# Shaping a nanobody against a ribbon-helix-helix protein

Our target is a ribbon-helix-helix domain-containing protein from Gammaproteobacteria.

Target sequence: MCELYAQEPQTSYDSTKRSIRIQGVVTSISLENKIWQILERIAADEKVTVPEFISTLYQEVIERHGSVKNLASMLRVTCLTYALNSKPLG

Starting nanobody, numbered sequentially rather than by an antibody scheme: QLQLVESGGGLVQAGGSMRLSCAASGTFFNYRIGWHRQAPGKQRELVAKIGILFPDYDDSVKGRFTISRDNTKNTVYLQMNSLKVEDTAVYYCAADNRLKKGEYYWGQGTQVTVSS

The predicted pose of the binder on its target:
């Protein structure tokens, strides 16, 4: 079965928890489904995987601030930055 | 292979403004894109760079120059305000791939001349 996605909550603001390897450490991240969708779009456009993209972003924030205090917030802000600098969503 | 093409250089009077553009041949979201400049007889120096979220500036241009990116055009801009004669240089766009150590690309350069 391809999936039961059509019967599951299809709302873009429902959250999904994913395990992502960031710089050798498996990290559990809960984000709204719309945010995961945008991350997947960014990664595909950049021809990298989502974990690779998140790792690159993680490194940038570490270089700037010394730590990542709230990974989910970091990812949401990144998605907003991408959307504001991109063509209108059609 | 990423190719970079600068544009927007030229002659401007001191106190004026100019915007440089760096068009990339593909998407560059995981790159750090920057501007370097080289005045005659001087070494090439970093002016500004921008990553996914954060710009960084050399102290000599803070408050006067603004770097930005437009993902829809695969383009990075350098807005230069309050230009000084000492800003005269060839400005080069450069890209550094964070995922592939040592992968570095340069544009051909664009001349900026600030007259008094």
């Amino acid at each position: 079965m391809c999936e039961l996605y059509a019967q599951e909550p299809q709302t873009s603001y429902d959250s999904t928890k994913r395990s992502i390897r960031i710089q050798g450490v498996v990290t559990s991240i809960s984000l709204e489904n719309k945010i995961w969708q945008i991350l997947e779009r960014i990664a595909a456009d950049e021809k990298v995987t989502v974990p690779e993209f998140i790792s690159t972003l993680y490194q940038e924030v570490i270089e700037r601030h010394g730590s990542v205090k709230n990974l989910a917030s970091m990812l949401r802000v990144t998605c907003l930055t991408y959307a504001l600098n991109s063509k209108p969503l059609g | 292979q990423l190719q970079l093409v600068e544009s927007g250089g030229g002659l401007v009077q001191a106190g004026g403004s100019m915007r440089l553009s760096c068009a990339a041949s593909g998407t560059f979201f995981n790159y750090r894109i920057g501007w370097h400049r080289q005045a005659p007889g001087k070494q090439r120096e970093l002016v500004a760079k921008i990553g996914i979220l954060f710009p960084d500036y050399d102290d000599s241009v803070k408050g006067r120059f603004t770097i930005s990116r437009d993902n829809t055009k695969n383009t990075v801009y350098l807005q230069m305000n309050s230009l000084k004669v000492e800003d005269t240089a060839v400005y080069y766009c450069a890209a550094d791939n964070r995922l592939k150590k040592g992968e570095y690309y340069w544009g051909q350069g664009t001349q900026v001349t600030v007259s008094s």

Every structure and binding outcome here is computed, not measured.

## 1. Candidate L53H

Once L53H is made, the predicted interaction with the target is undermined. In the binder's CDR2, Leu53 rests against target Leu57 and Thr81. Histidine reaches target Val77 and hydrogen bonds to Thr78, but gives up Leu57, so the new polar bond probably cannot repay the lost hydrophobic contact. The starting design remains our reference, the best design so far.

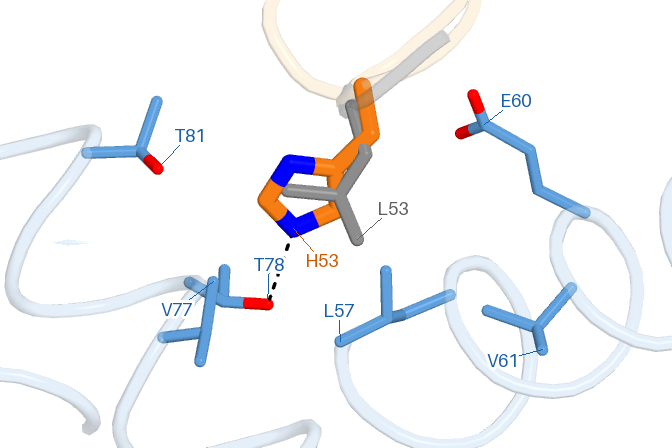
L53H, with the old side chain gray, the new one orange, and target residues including Leu57, Thr78 and Thr81 blue. These views use one predicted model apiece and draw its polar contacts as dashes; the description keeps to bonds found in a majority of the models.

## 2. Candidate F29V

As a result of F29V, predicted affinity is gained. This CDR1 swap gives up target Ile42, Thr78 and Tyr82, keeps Glu46 and Phe53, and adds Val48. Now look beyond the swap: binder Asn30 gains a hydrogen bond to target Thr56, while binder Thr27 and Leu53 pick up target Glu46 and Thr78, respectively. The smaller side chain may let the loops settle more snugly. This becomes the reference.

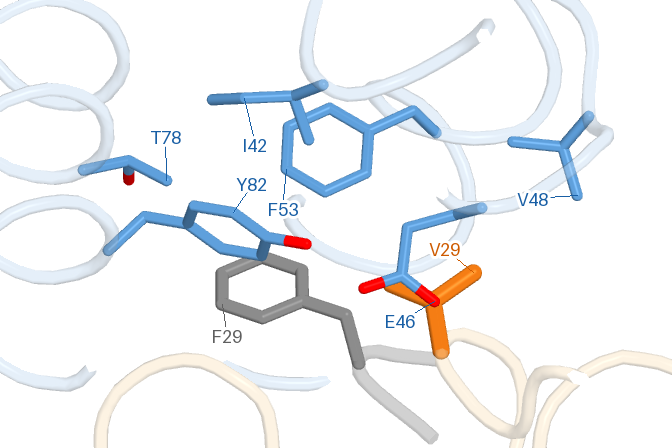
F29V among target Ile42, Glu46, Val48, Phe53 and Tyr82.

## 3. Candidate G51N+R98N

Against the reference, G51N+R98N is predicted to lose heavily on binding. Binder Gly51 in CDR2 only grazes target Glu60, whereas Arg98 in CDR3 lies along target Thr56 and Gln59 and forms salt bridges with Glu60 and Glu63. The candidate cannot be placed reliably on the target, so we have no new contacts to read and cannot say which swap is responsible.

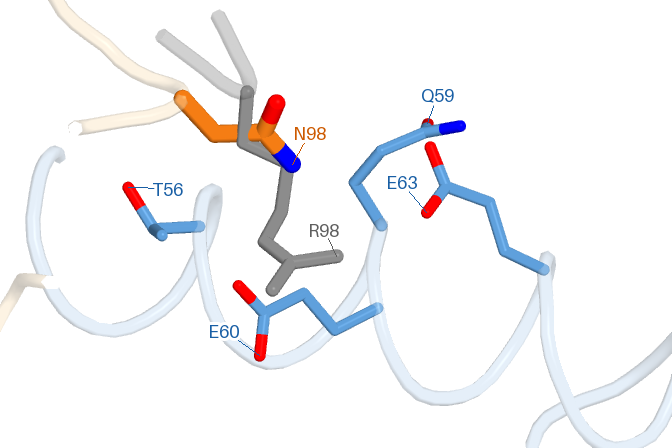
R98N beside target Thr56, Gln59, Glu60 and Glu63.

## 4. Candidate V29Y

The model's answer for V29Y is impaired binding. Tyrosine reaches target Ile42 and Tyr82, as phenylalanine does, and loses Val48. Binder Asn30 also loses its hydrogen bond to target Thr56, and CDR3 sheds contacts with target Thr56 and Gln59. A bulky ring here seems to make its own contacts at the expense of others. We keep valine.

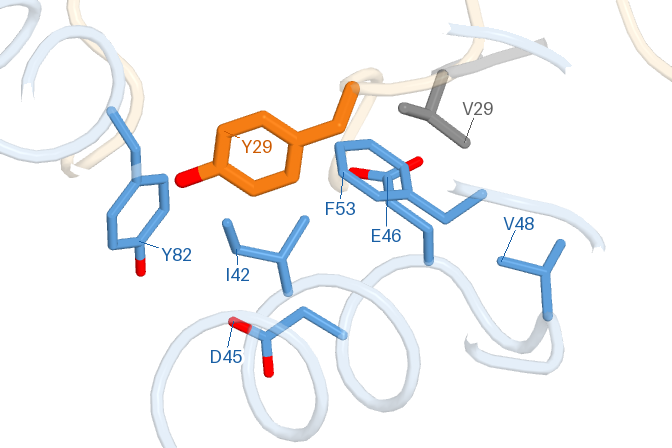
V29Y among target Ile42, Glu46, Val48, Phe53 and Tyr82.

## 5. Candidate R98I+L99Q+G102D

Relative to the reference, R98I+L99Q+G102D makes the nanobody a better predicted binder. All three swaps are in CDR3. Ile98 gives up arginine's salt bridges but still touches target Thr56, Gln59 and Glu60. Where binder Leu99 meets only target Thr56, glutamine hydrogen bonds to it and adds Ser55 and Gln59. Binder position 102 has no lasting contact either way.

Elsewhere, the binder gains backbone hydrogen bonds from Val29 to target Glu46 and from framework Asn71 to target Asn85. We cannot divide the credit, and all three swaps enter the reference.

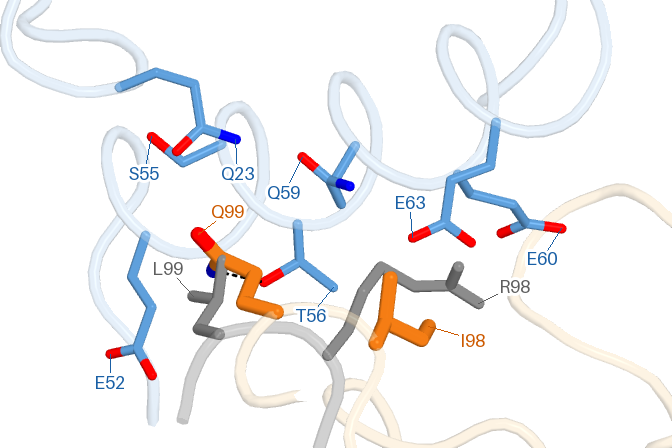
R98I+L99Q near target Ser55, Thr56, Gln59, Glu60 and Glu63.

## 6. Candidate V29D+I52H+I98H

Assessed against the target, V29D+I52H+I98H shows a large loss in computed affinity. In the reference, binder Val29 and CDR2's Ile52 both lean on target Phe53, and binder Ile98 lies along the same helix. No dependable arrangement emerges for the candidate. Burying charged or polar groups in place of three hydrophobic ones is plausibly costly, but we cannot separate their effects.

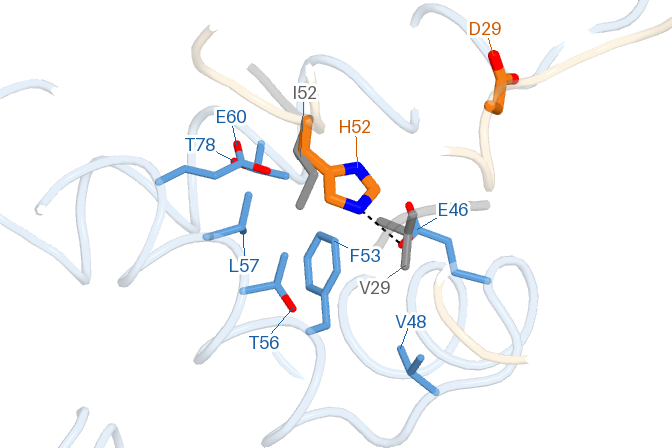
V29D+I52H near target Glu46, Val48, Phe53, Thr56 and Leu57.

## 7. Candidate K101F

Once K101F is made, the modelled interaction is weakened. Lys101 in CDR3 forms a salt bridge with target Glu63, while phenylalanine finds no steady partner. The simplest reading is that the charge pair is useful beside this acidic helix, and the lysine stays.

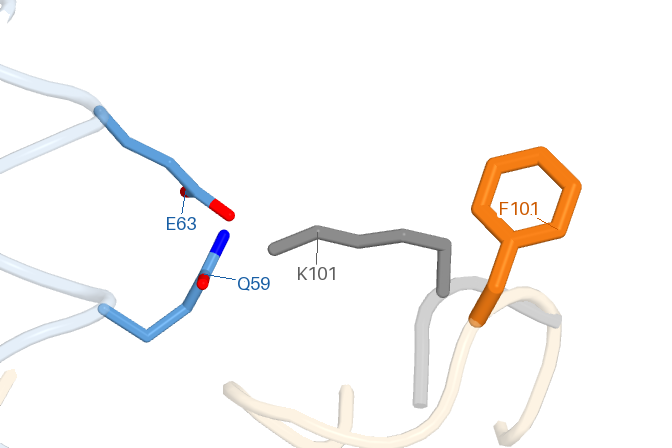
K101F beside target Gln59 and Glu63.

## 8. Candidate R32K+Q99E

As a result of R32K+Q99E, predicted affinity is lost. Lys32 in CDR1 keeps arginine's salt bridge to target Glu63. Binder Glu99 keeps glutamine's contacts and even adds a hydrogen bond to target Ser55. So the contacts do not explain the loss, although extra negative charge near an acidic surface could contribute. Neither swap is kept.

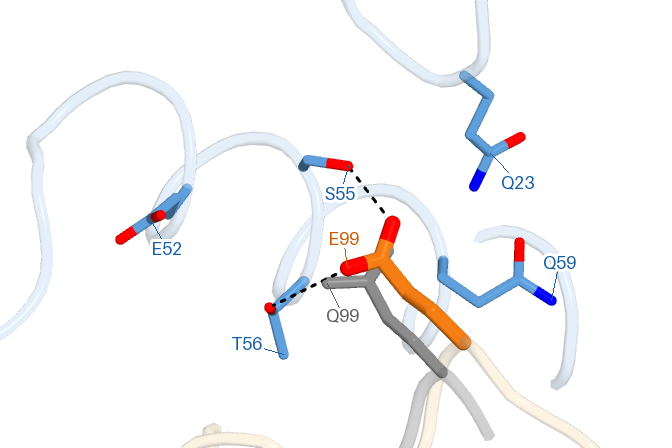
Q99E near target Glu52, Ser55, Thr56 and Gln59.

## 9. Candidate F28I+K101P

Against the reference, F28I+K101P likely loses on predicted binding. Position 28 in CDR1 only brushes target Glu46 with either side chain. Proline removes the salt bridge to target Glu63, which echoes K101F, though the swaps are not separated here. Binder Thr27 gains contacts with target Glu46, but binder Val29 loses its backbone bond there, and binder Gln99 leaves target Gln59.

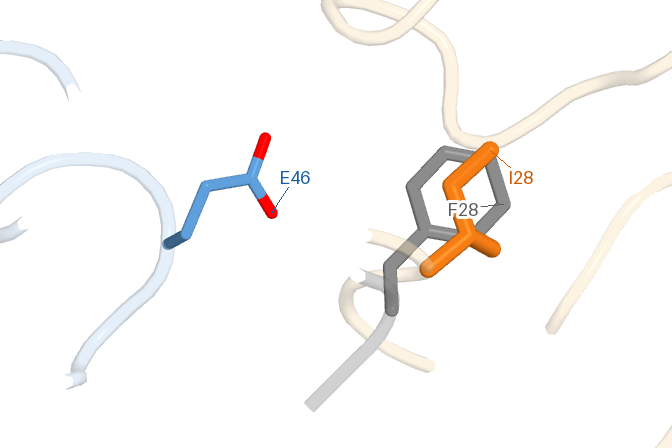
F28I beside target Glu46.

## 10. Candidate T27H

The model's answer for T27H is essentially unaltered binding. Thr27 in CDR1 makes only glancing contact with target Glu46 and Val48. Histidine settles against target Glu46 and Lys47, but binder Val29 loses its backbone hydrogen bond to Glu46. The gain and loss may cancel, and the reference keeps threonine.

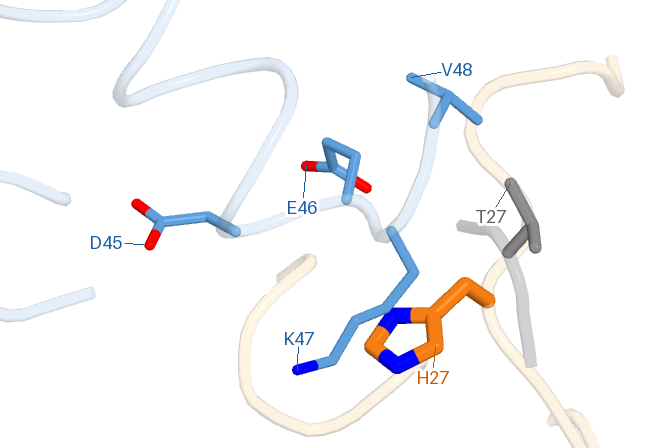
T27H near target Asp45, Glu46, Lys47 and Val48.

## 11. Candidate R32E+L53F+I98Y

Relative to the reference, R32E+L53F+I98Y makes the nanobody a far poorer predicted binder. With no trustworthy complex to inspect, we can reason only from the old contacts. Binder Arg32 pairs with target Glu63, so glutamate may be repelled. The rings might also crowd the places where binder Leu53 meets target Leu57 and binder Ile98 meets target Thr56. Any of these could contribute.

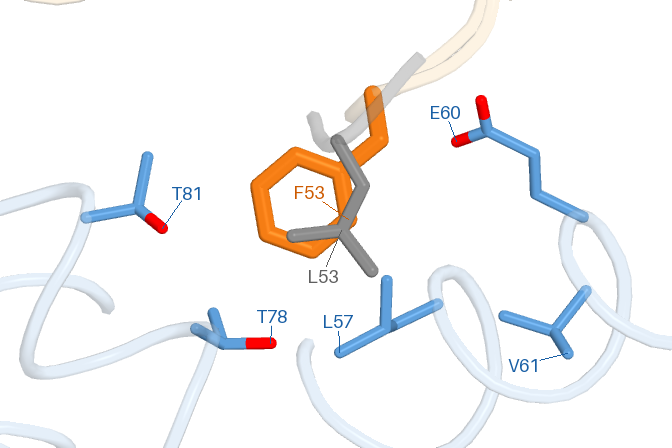
L53F among target Leu57, Glu60, Val61, Thr78 and Thr81.

## 12. Candidate F54A

Assessed against the target, F54A shows a large loss in predicted affinity. Phe54 in CDR2 lies across target Glu60, Val61 and Arg64, with its backbone hydrogen bonded to Glu60. Trim the side chain to a methyl group, and the binding arrangement becomes uncertain. Because this swap stands alone, we can infer that the ring is an important anchor.

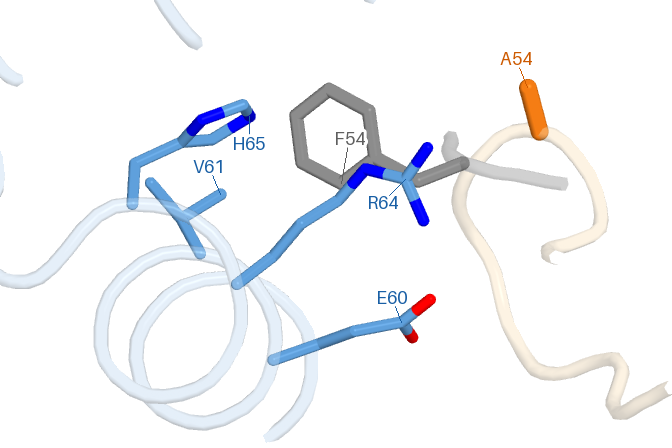
F54A beside target Glu60, Val61, Arg64 and His65.

## 13. Candidate V29T

Once V29T is made, the computed interaction is undermined. Threonine has nearly valine's shape, with a hydroxyl replacing one methyl. It hydrogen bonds to target Glu46 and still touches Phe53, but loses Val48. Small size alone is apparently not enough: this position also seems to prefer a nonpolar surface.

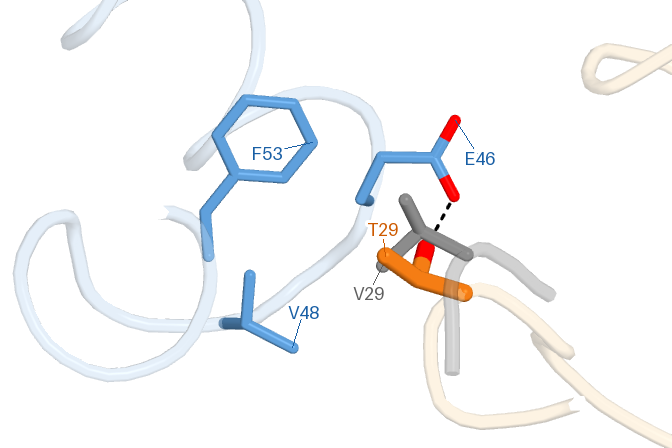
V29T among target Glu46, Val48 and Phe53.

## 14. Candidate V29F+N30H+L53I

As a result of V29F+N30H+L53I, expected affinity falls. Binder Phe29 retains valine's neighbours and adds target Thr56, but loses the backbone bond to Glu46. Binder Asn30 hydrogen bonds to target Glu52 and Thr56, whereas histidine merely skims Val48. Binder Ile53 loses target Thr78, and binder Gln99 loses target Ser55. Each swap is a plausible contributor, and none is carried forward.

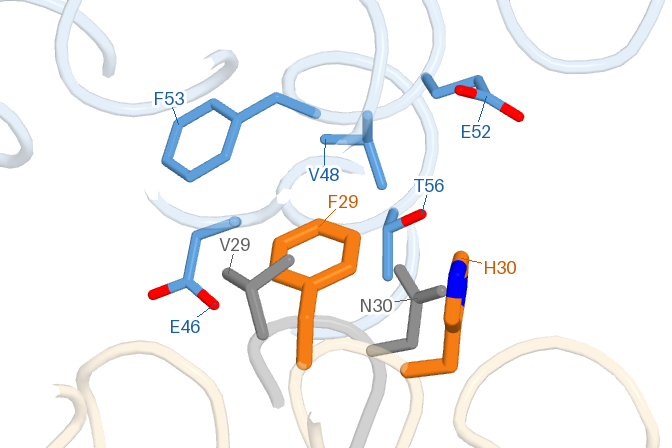
V29F+N30H near target Glu46, Val48, Glu52, Phe53 and Thr56.

## 15. Candidate T27H+R32Y

Against the reference, T27H+R32Y likely wins on predicted binding. Unlike the loosely engaged threonine, binder His27 hydrogen bonds to target Glu46 and the Asp45 backbone, and touches Lys47. Binder Tyr32 trades the salt bridge with target Glu63 for a hydrogen bond, and lies against both Glu60 and Glu63. In exchange, binder Val29 loses its backbone bond to target Glu46, and binder Ile98 leaves target Glu60.

Remember that T27H alone ties with this same reference. That points to tyrosine as the difference, by itself or together with histidine. Both swaps enter the reference.

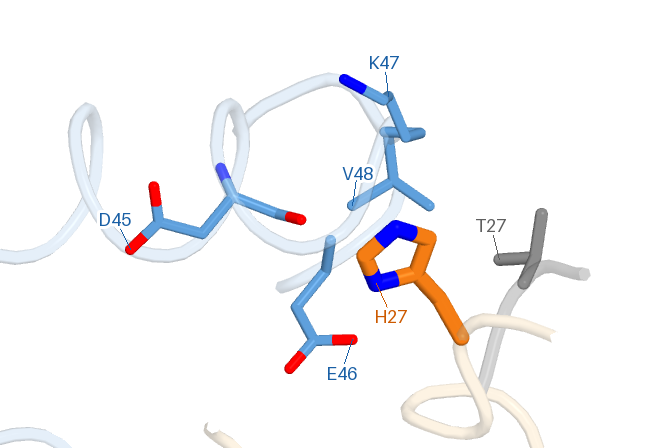
T27H beside target Asp45, Glu46, Lys47 and Val48.

## 16. Candidate F28T+L53T

The model's answer for F28T+L53T is impaired binding. Binder position 28 stays at the fringe of target Glu46. Binder Leu53 spans target Leu57, Val77, Thr78 and Thr81, and of these threonine retains only Thr81. Binder His27 also loses its bond to target Asp45, and binder Phe54 loses target Val61. This fits a preference for leucine at 53, though F28T may share the blame.

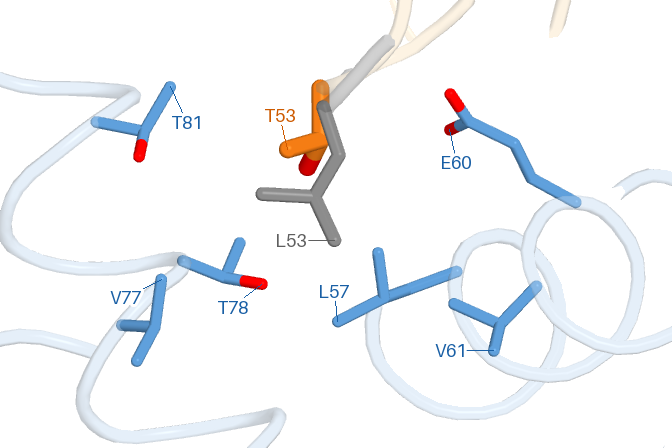
L53T among target Leu57, Val77, Thr78 and Thr81.

## What this target wants from a binder

Our best design overall is candidate 15, carrying T27H+F29V+R32Y+R98I+L99Q+G102D. It is predicted to bind far better than the start, with a confidently modelled interface.

Final sequence: QLQLVESGGGLVQAGGSMRLSCAASGHFVNYYIGWHRQAPGKQRELVAKIGILFPDYDDSVKGRFTISRDNTKNTVYLQMNSLKVEDTAVYYCAADNIQKKDEYYWGQGTQVTVSS

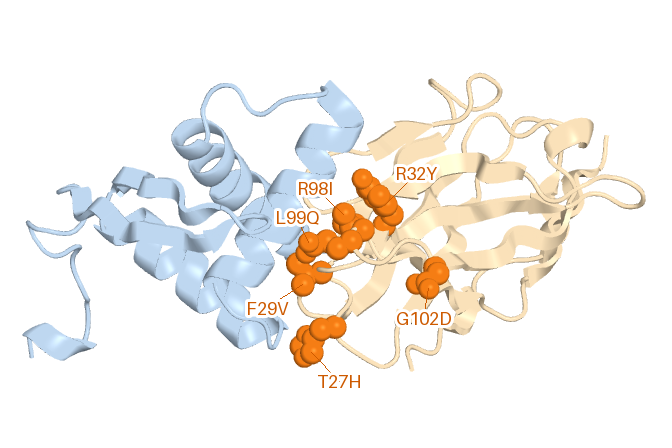
The final complex, with the target pale blue, the binder pale orange, and side chains that differ from the start as orange spheres.

The predictions favor a hydrophobic CDR2. Binder Ile52, Leu53 and Phe54 cover target Phe53, Leu57 and Val61, while their backbones hydrogen bond to target Glu60. Single swaps support leucine at 53 and, most strongly, the ring at 54. In CDR1, they favor compact, nonpolar valine at 29.

Around that core, the predictions favor partners for the target's acidic and polar groups: a positive charge at binder 101 and tyrosine at 32, both facing target Glu63, with the tyrosine tested only alongside His27. Hydrogen-bonding amides at binder 30 and 99, and isoleucine at 98, are supported only by combined swaps.

They disfavor aromatic or polar side chains at binder 29, polar replacements in the CDR2 core, trimming Phe54, and removing the charge at 101. New acidic side chains facing the target's glutamates also look risky, though these appear only in combinations. And they suggest judging each swap across the whole interface, because an extra contact in one place can come with losses elsewhere.